# A nanobody against an ArsR family regulator

The starting design is a nanobody that rests on a largely helical patch of its target, an ArsR family transcriptional regulator from the TACK group. Every structure and binding effect described here is computed, not measured.

Target: MDLEDILSSSCRRKIIKYLAENGPTNIMQLILGIRGKYPQTNAELQILQKEDIILDQHTGRMRIIRLNKENPNTNLVLQALKLLNSGKNKNKLQK

Starting design: EVQLVESGGGLVQAGGSLRLSCVASGITISNSILAWYRQPPGNERDWVATIIGGYLFYADSVKGRFTVSRDNAKNTLYLQMNSLEPEDTATYYCWDHKANIWGQGTLVTVSS

Predicted starting complex, target first:
């Protein structure tokens, strides 16, 4: 998926924002934090994992979700979200 | 074939300046989403700066000291590094989003 497609879902945008603000998070805390539902959130997590934006770690009874910060596309997605949502000028180019 | 070649690294004393270059071929820099990353010795690669269209983003650790610019006629991305600190010592890489490729890197060493 390209950058525009990754950001097209409000659920995916909420997931990414939550993880950026809170760091590694268990699945139930994530669902509560974005006021989501398990089936939709789980489906979106599978998409984000396929795109290498998140890491979905199952350890015993715990399922921990985190951003994949080793993938430069993860940082790019975060920067694009800032442009879409804040509207604040981030060091405007001299254009 | 897309290629990125970094240059301009070297030894510099703390407080000094360097300008890094990333020369691109196979892409047009004016239409590209590009970033600078750095890898300190023995550490993971860290994000430094990104250019998306007309917008610039900087890591907090380099804001006010580093500036990204480009020269479309030379198809070159620049990183101007001022007020360098020993913690800026790293191999610096440029990265192209579309091709998902890295340059070979250029080493910057900042001595105290």

Residues are numbered sequentially along each chain, not by an antibody scheme. The binder's I33 (CDR1), I52 (CDR2) and H97 (CDR3) gather around target L76. In CDR2, T50 hydrogen-bonds to target Q79, Y55 meets target L83, and F57 spans both. In CDR3, H97 hydrogen-bonds to target N73, while W95 lies against target P72 and N73. The framework also takes part: Y37 and W102 touch target P72, Y37 hydrogen-bonds to target N75, W47 meets target Q79, and E44 sits near the like charge of target E70. Each variant is made by substituting binder residues in the incumbent, the best design so far.

1. N31G/I52M changes a CDR1 residue with no lasting target contact and the CDR2 isoleucine against target L76. Scoring the variant suggests better binding, and it becomes the incumbent. M52 keeps the contact with L76, which binder W95 now also reaches, while G31 stays clear of the target. Flexible methionine may fit this surface better than branched isoleucine, although an effect of glycine on the loop cannot be excluded.

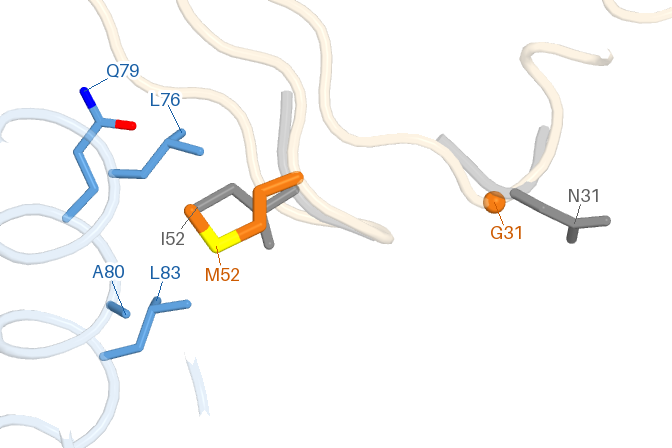
I52M and N31G are shown with old side chains in gray, new in orange, and target L76, Q79, A80 and L83 in blue. Dashes in these pictures mark polar contacts in a single prediction; only those that persist from model to model count as bonds in the text.

2. Y55N/H97R replaces the tyrosine on target L83 and the histidine that engages target N73 and L76. Predicted affinity stands about level with that of the incumbent, which is retained. N55 and R97 preserve those contacts, though binder W95 no longer lies against target N73. Both new side chains seem able to do roughly the work of the old.

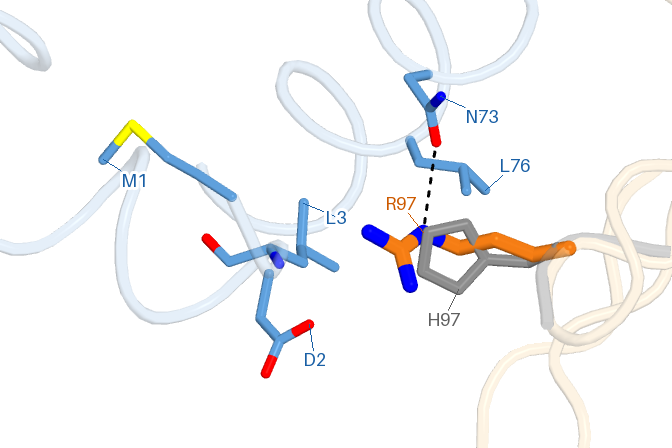
H97R is shown with target M1, D2, L3, N73 and L76.

3. I33M/Y55K alters the CDR1 contact with target L76 and a CDR2 contact with target L83. The pair is predicted to strongly disfavor complex formation. No reliable bound arrangement emerges, so contacts cannot explain the loss. A longer residue at 33 may crowd the interface, or the charge of lysine may suit a leucine neighbor poorly.

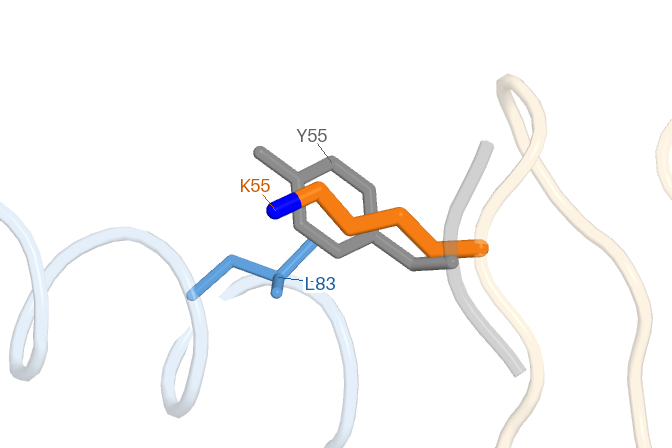
Y55K is shown beside target L83, with the variant laid onto the earlier design's pose.

4. Y55K/F57A/H97N removes three rings, which touch target L83, Q79 with L83, and N73 with L76, respectively. Against the incumbent, computed binding is far weaker. The binder cannot be placed with confidence. Alanine would give up most of the nonpolar surface of F57, a plausible cost, but the three effects cannot be separated.

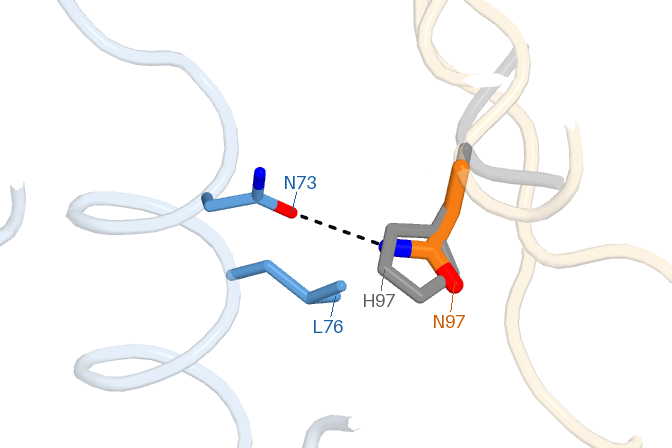
H97N is shown with target N73 and L76.

5. Y55L/F57D changes both CDR2 aromatics on target L83, of which F57 also covers target Q79. In silico, affinity declines sharply relative to the incumbent. The geometry of the complex is uncertain. Leucine remains nonpolar, so the likelier burden is aspartate, which would have to shed water to sit against L83.

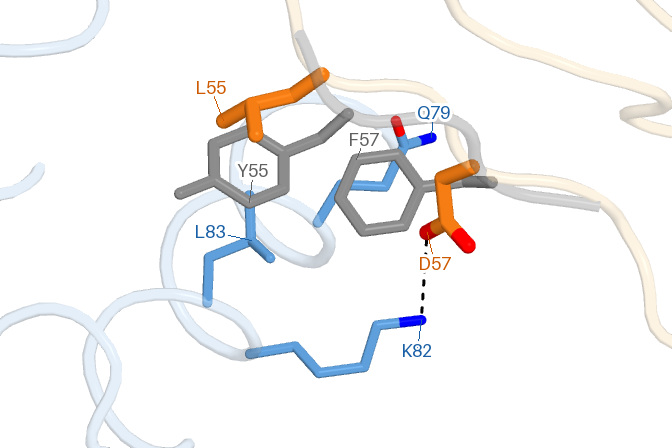
Y55L and F57D are shown with target Q79, K82 and L83.

6. M52L/H97V exchanges two residues that flank target L76, the histidine also bonding to target N73. Modeling suggests that the pair greatly loosens binding compared with the incumbent. No dependable pose results. The valine side chain cannot form a hydrogen bond, and branched leucine may fit less well than methionine, so either could contribute.

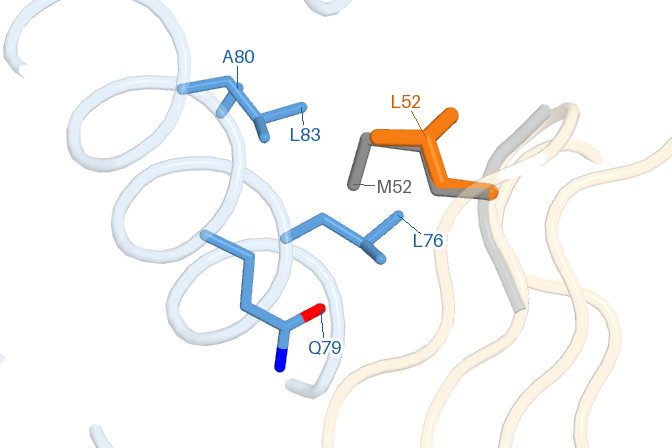
M52L is shown with target L76, Q79, A80 and L83, with the variant laid onto the earlier design's pose.

7. F57M/H97I replaces the ring over target Q79 and L83 and the ring beside target N73 and L76. Scoring suggests much poorer binding. The binder's position is unresolved, leaving no contacts to interpret. Since both replacements are hydrophobic, that property alone appears insufficient at one or both sites.

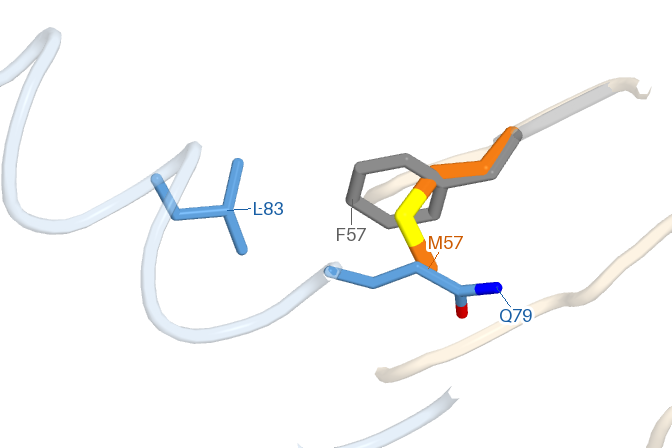
F57M is shown with target Q79 and L83, with the variant superimposed on the earlier design's pose.

8. T50I/Y55F/F57L reworks the CDR2 surface facing target Q79 and L83, including the threonine that hydrogen-bonds to Q79. Predicted affinity stands far below that of the incumbent. No trustworthy complex is obtained. Isoleucine lacks the hydroxyl of threonine and leucine lacks the flat face of phenylalanine, and either loss might matter.

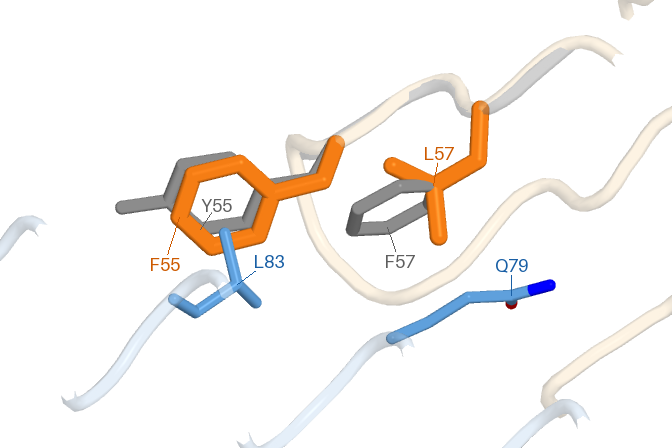
Y55F and F57L are shown with target Q79 and L83, with the variant laid onto the earlier design's pose.

9. H97Y/N100A changes two CDR3 residues, the histidine at target N73 and L76 and an asparagine with no stable target partner. The pair is expected to strongly favor complex formation, and the variant becomes the incumbent. Y97 hydrogen-bonds to the backbone of target M1, lies against target D2, L3, N73 and L76, and bonds to N73 through its own backbone. A100 only grazes N73. Binder I33, T50 and M52 gain contacts with target L3, L76 and A80, respectively, while binder Y37 loses its bond to N75 and W95 its contact with L76. The gain probably comes from tyrosine being long enough to join the target's N-terminus to the helical site, although N100A is not tested separately.

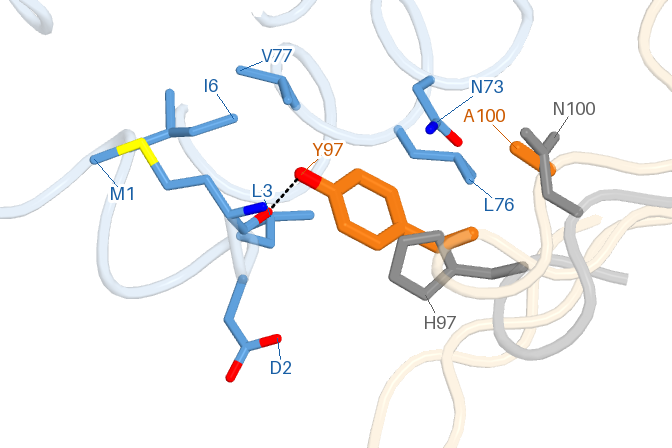
H97Y and N100A are shown with target M1, D2, L3, N73 and L76.

10. T28S/Y97R alters a CDR1 residue without steady contact and the tyrosine spanning the target's N-terminus, N73 and L76. Compared with the incumbent, predicted binding is far weaker. R97 bonds to N73 and touches L76 but misses target M1, D2 and L3, and S28 stays unengaged. Several surrounding contacts revert to their earlier pattern, and binder W95 loses a hydrogen bond to N73. Arginine, apparently a fair substitute for histidine, seems unable to match tyrosine's hold on the N-terminus.

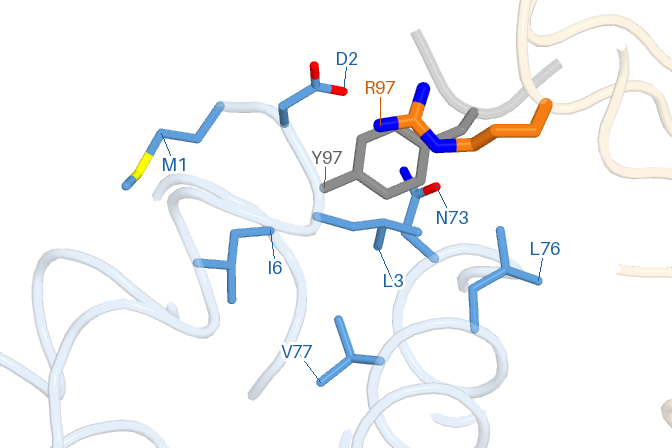
Y97R is shown with target M1, D2, L3, N73 and L76.

11. W95V/Y97W shrinks the CDR3 residue that covers target P72 and bonds to N73, and enlarges the one that reaches target M1. In silico, affinity falls steeply relative to the incumbent. The binding mode is undetermined. Valine could leave a gap over P72, while tryptophan at 97 is bulkier than tyrosine and lacks its hydroxyl.

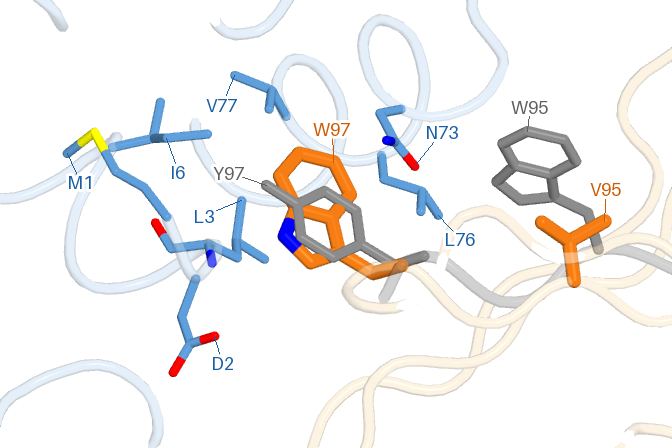
Y97W and W95V are shown with target M1, D2, L3, N73 and L76.

12. Y97K/K98R replaces the tyrosine bonded to target M1 and N73, along with its CDR3 neighbor, which brushes target D2. The modeled complex suggests much looser binding than the incumbent's. K97 holds N73 and L76 but gives up the N-terminus, R98 finds no steady partner, and the surrounding contacts change as in variant 10. Neither positive charge pairs with D2, so the loss of tyrosine probably goes uncompensated.

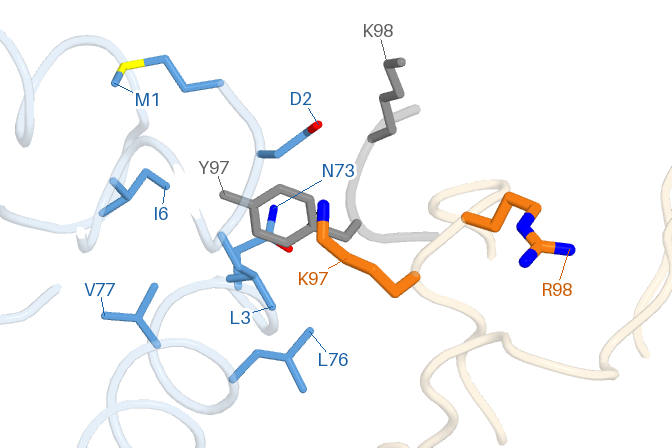
Y97K and K98R are shown with target M1, D2, L3, N73 and L76.

13. T28S/I33A/K98R changes the unengaged CDR1 threonine, the isoleucine against target L3 and L76, and the lysine that skims target D2. Scoring suggests better binding, and all three substitutions pass into the new incumbent. A33 keeps L76 but releases L3, and binder M52 gains target Q79. S28 remains free, and R98 only skims D2. A smaller residue at 33 may let its neighbors settle closer, though the contacts do not clearly account for the gain.

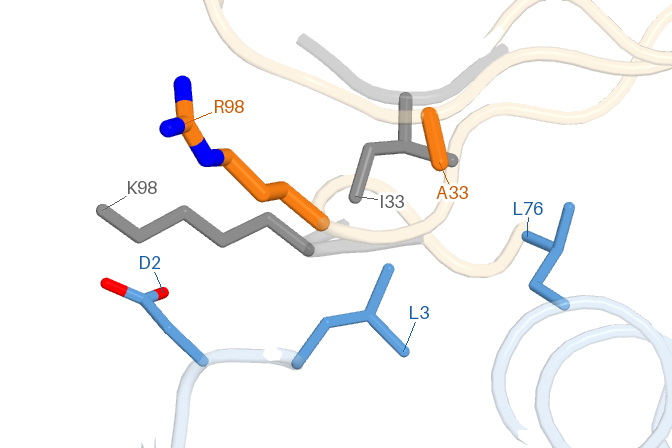
I33A and K98R are shown with target D2, L3 and L76.

14. Y55H/F57V puts smaller side chains at the CDR2 positions covering target Q79 and L83. Computed affinity stands far below that of the incumbent. The binder shifts, neither new residue keeps a steady contact, and binder Y97 loses its hydrogen bonds to target M1 and N73. This CDR2 pair may therefore help hold even CDR3 in register.

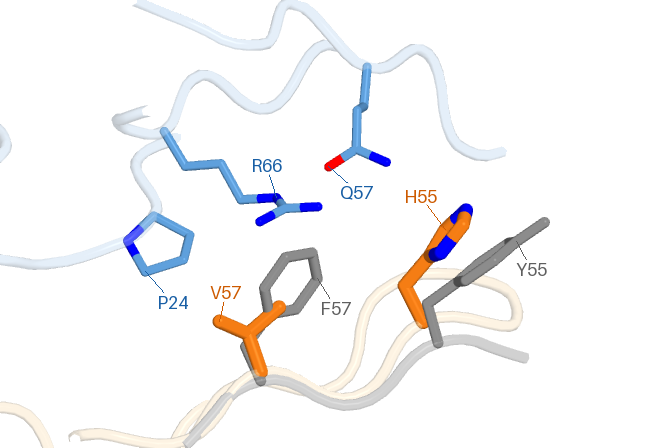
Y55H and F57V are shown with target P24, Q57 and R66, with the old binder laid onto the new pose.

15. F57M/Y58N/W95L removes three aromatics: F57 on target Q79 and L83, its unengaged CDR2 neighbor Y58, and W95 on target P72 and N73. The combination is predicted to heavily disfavor complex formation. In a shifted pose, M57 keeps only Q79, L95 keeps only P72, and N58 grazes target Q94 and K95. Binder Y97 gains P72 but loses its bond to target M1 and its contact with D2, while binder E44 approaches the like-charged target E70. The broad rings at 57 and 95 probably help fix the binder's orientation.

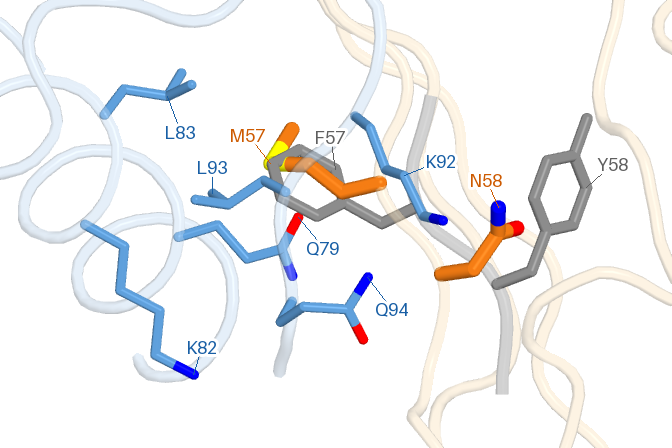
F57M and Y58N are shown with target Q79, K82, L83, K92, L93 and Q94.

16. Y55H/Y97Q replaces the tyrosine on target L83 and the tyrosine bridging the target's N-terminus and N73. In silico, affinity declines relative to the incumbent. H55 still touches L83, and Q97 retains both hydrogen bonds and the contacts with target L3, N73 and L76, losing only D2. Keeping the bond to M1 may explain why the decline is milder than with arginine or lysine at 97. The persistence of the H55 contact also points to F57V as the likelier cause of the shift in variant 14.

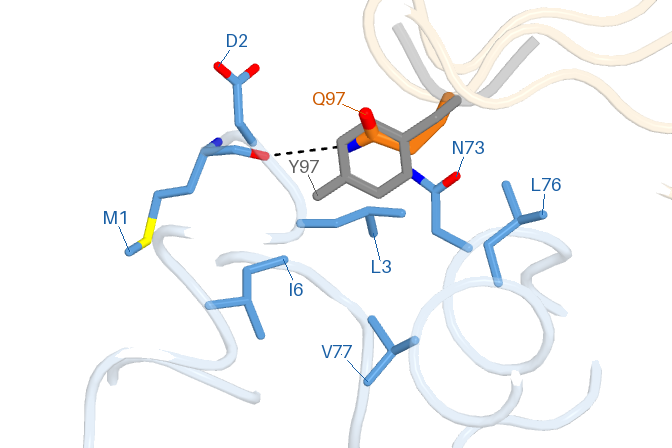
Y97Q is shown with target M1, D2, L3, N73 and L76.

17. A35H/Y55K/L56A changes a CDR1 alanine in slight contact with target L76, the tyrosine on target L83, and a CDR2 leucine with no steady target partner. The modeled complex suggests greatly loosened binding compared with the incumbent. H35 bonds to the backbone of target P72 and lies against P72, N75 and L76, while binder T50 loses L76. K55 still meets L83, and A56 stays unengaged. The added contacts do not explain so large a loss, which may reflect crowding at 35, charge at 55 or reduced loop support at 56.

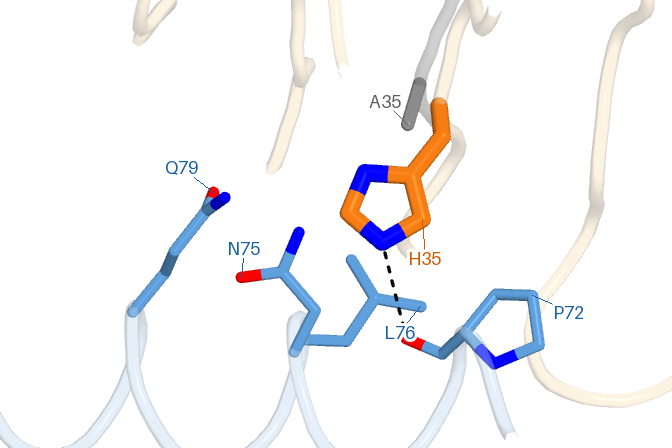
A35H is shown with target P72, N75, L76 and Q79.

The best design overall is variant 13, which carries T28S/N31G/I33A/I52M/H97Y/K98R/N100A relative to the start. It is predicted to bind far better than the starting design, and its interface is modeled with confidence.

Final design: EVQLVESGGGLVQAGGSLRLSCVASGISISGSALAWYRQPPGNERDWVATIMGGYLFYADSVKGRFTVSRDNAKNTLYLQMNSLEPEDTATYYCWDYRAAIWGQGTLVTVSS

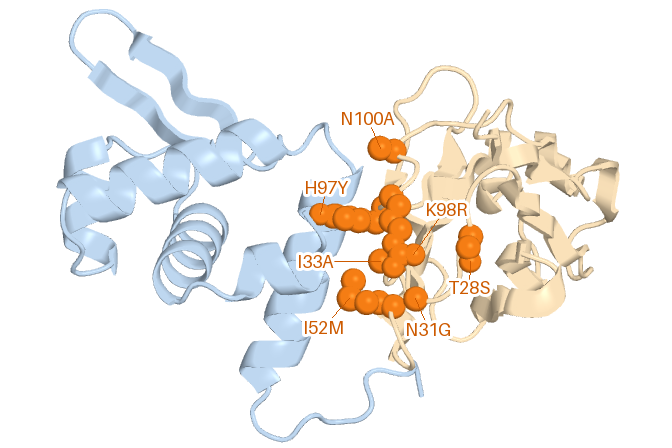
The whole final complex is shown with the target in pale blue, the binder in pale orange, and side chains that differ from the start as orange spheres.

The predictions favor a binder that covers the target's helical surface from P72 to L83 and also reaches its N-terminus. Tyrosine at binder position 97 provides that reach best, combining a ring for packing with a hydrogen bond to the backbone of target M1. Around target L76, the favored combination is a small A33 and a flexible, nonpolar M52, which in the final design also touches target L3, Q79, A80 and L83. Binder aromatics hold both ends of the site: W95, Y37 and W102 at target P72, and W47, F57 and Y55 at target Q79 and L83. Binder T50 and W95 add hydrogen bonds to target Q79 and N73, respectively.

The predictions discourage giving up the rings at binder positions 57 and 95, or trading Y97 for a basic or aliphatic residue. Position 55 appears more tolerant, although every variant with lysine there fares far worse, as do those that enlarge 33 or 35. Because no substitution is tested alone, these preferences are inferences, best supported for F57 and Y97.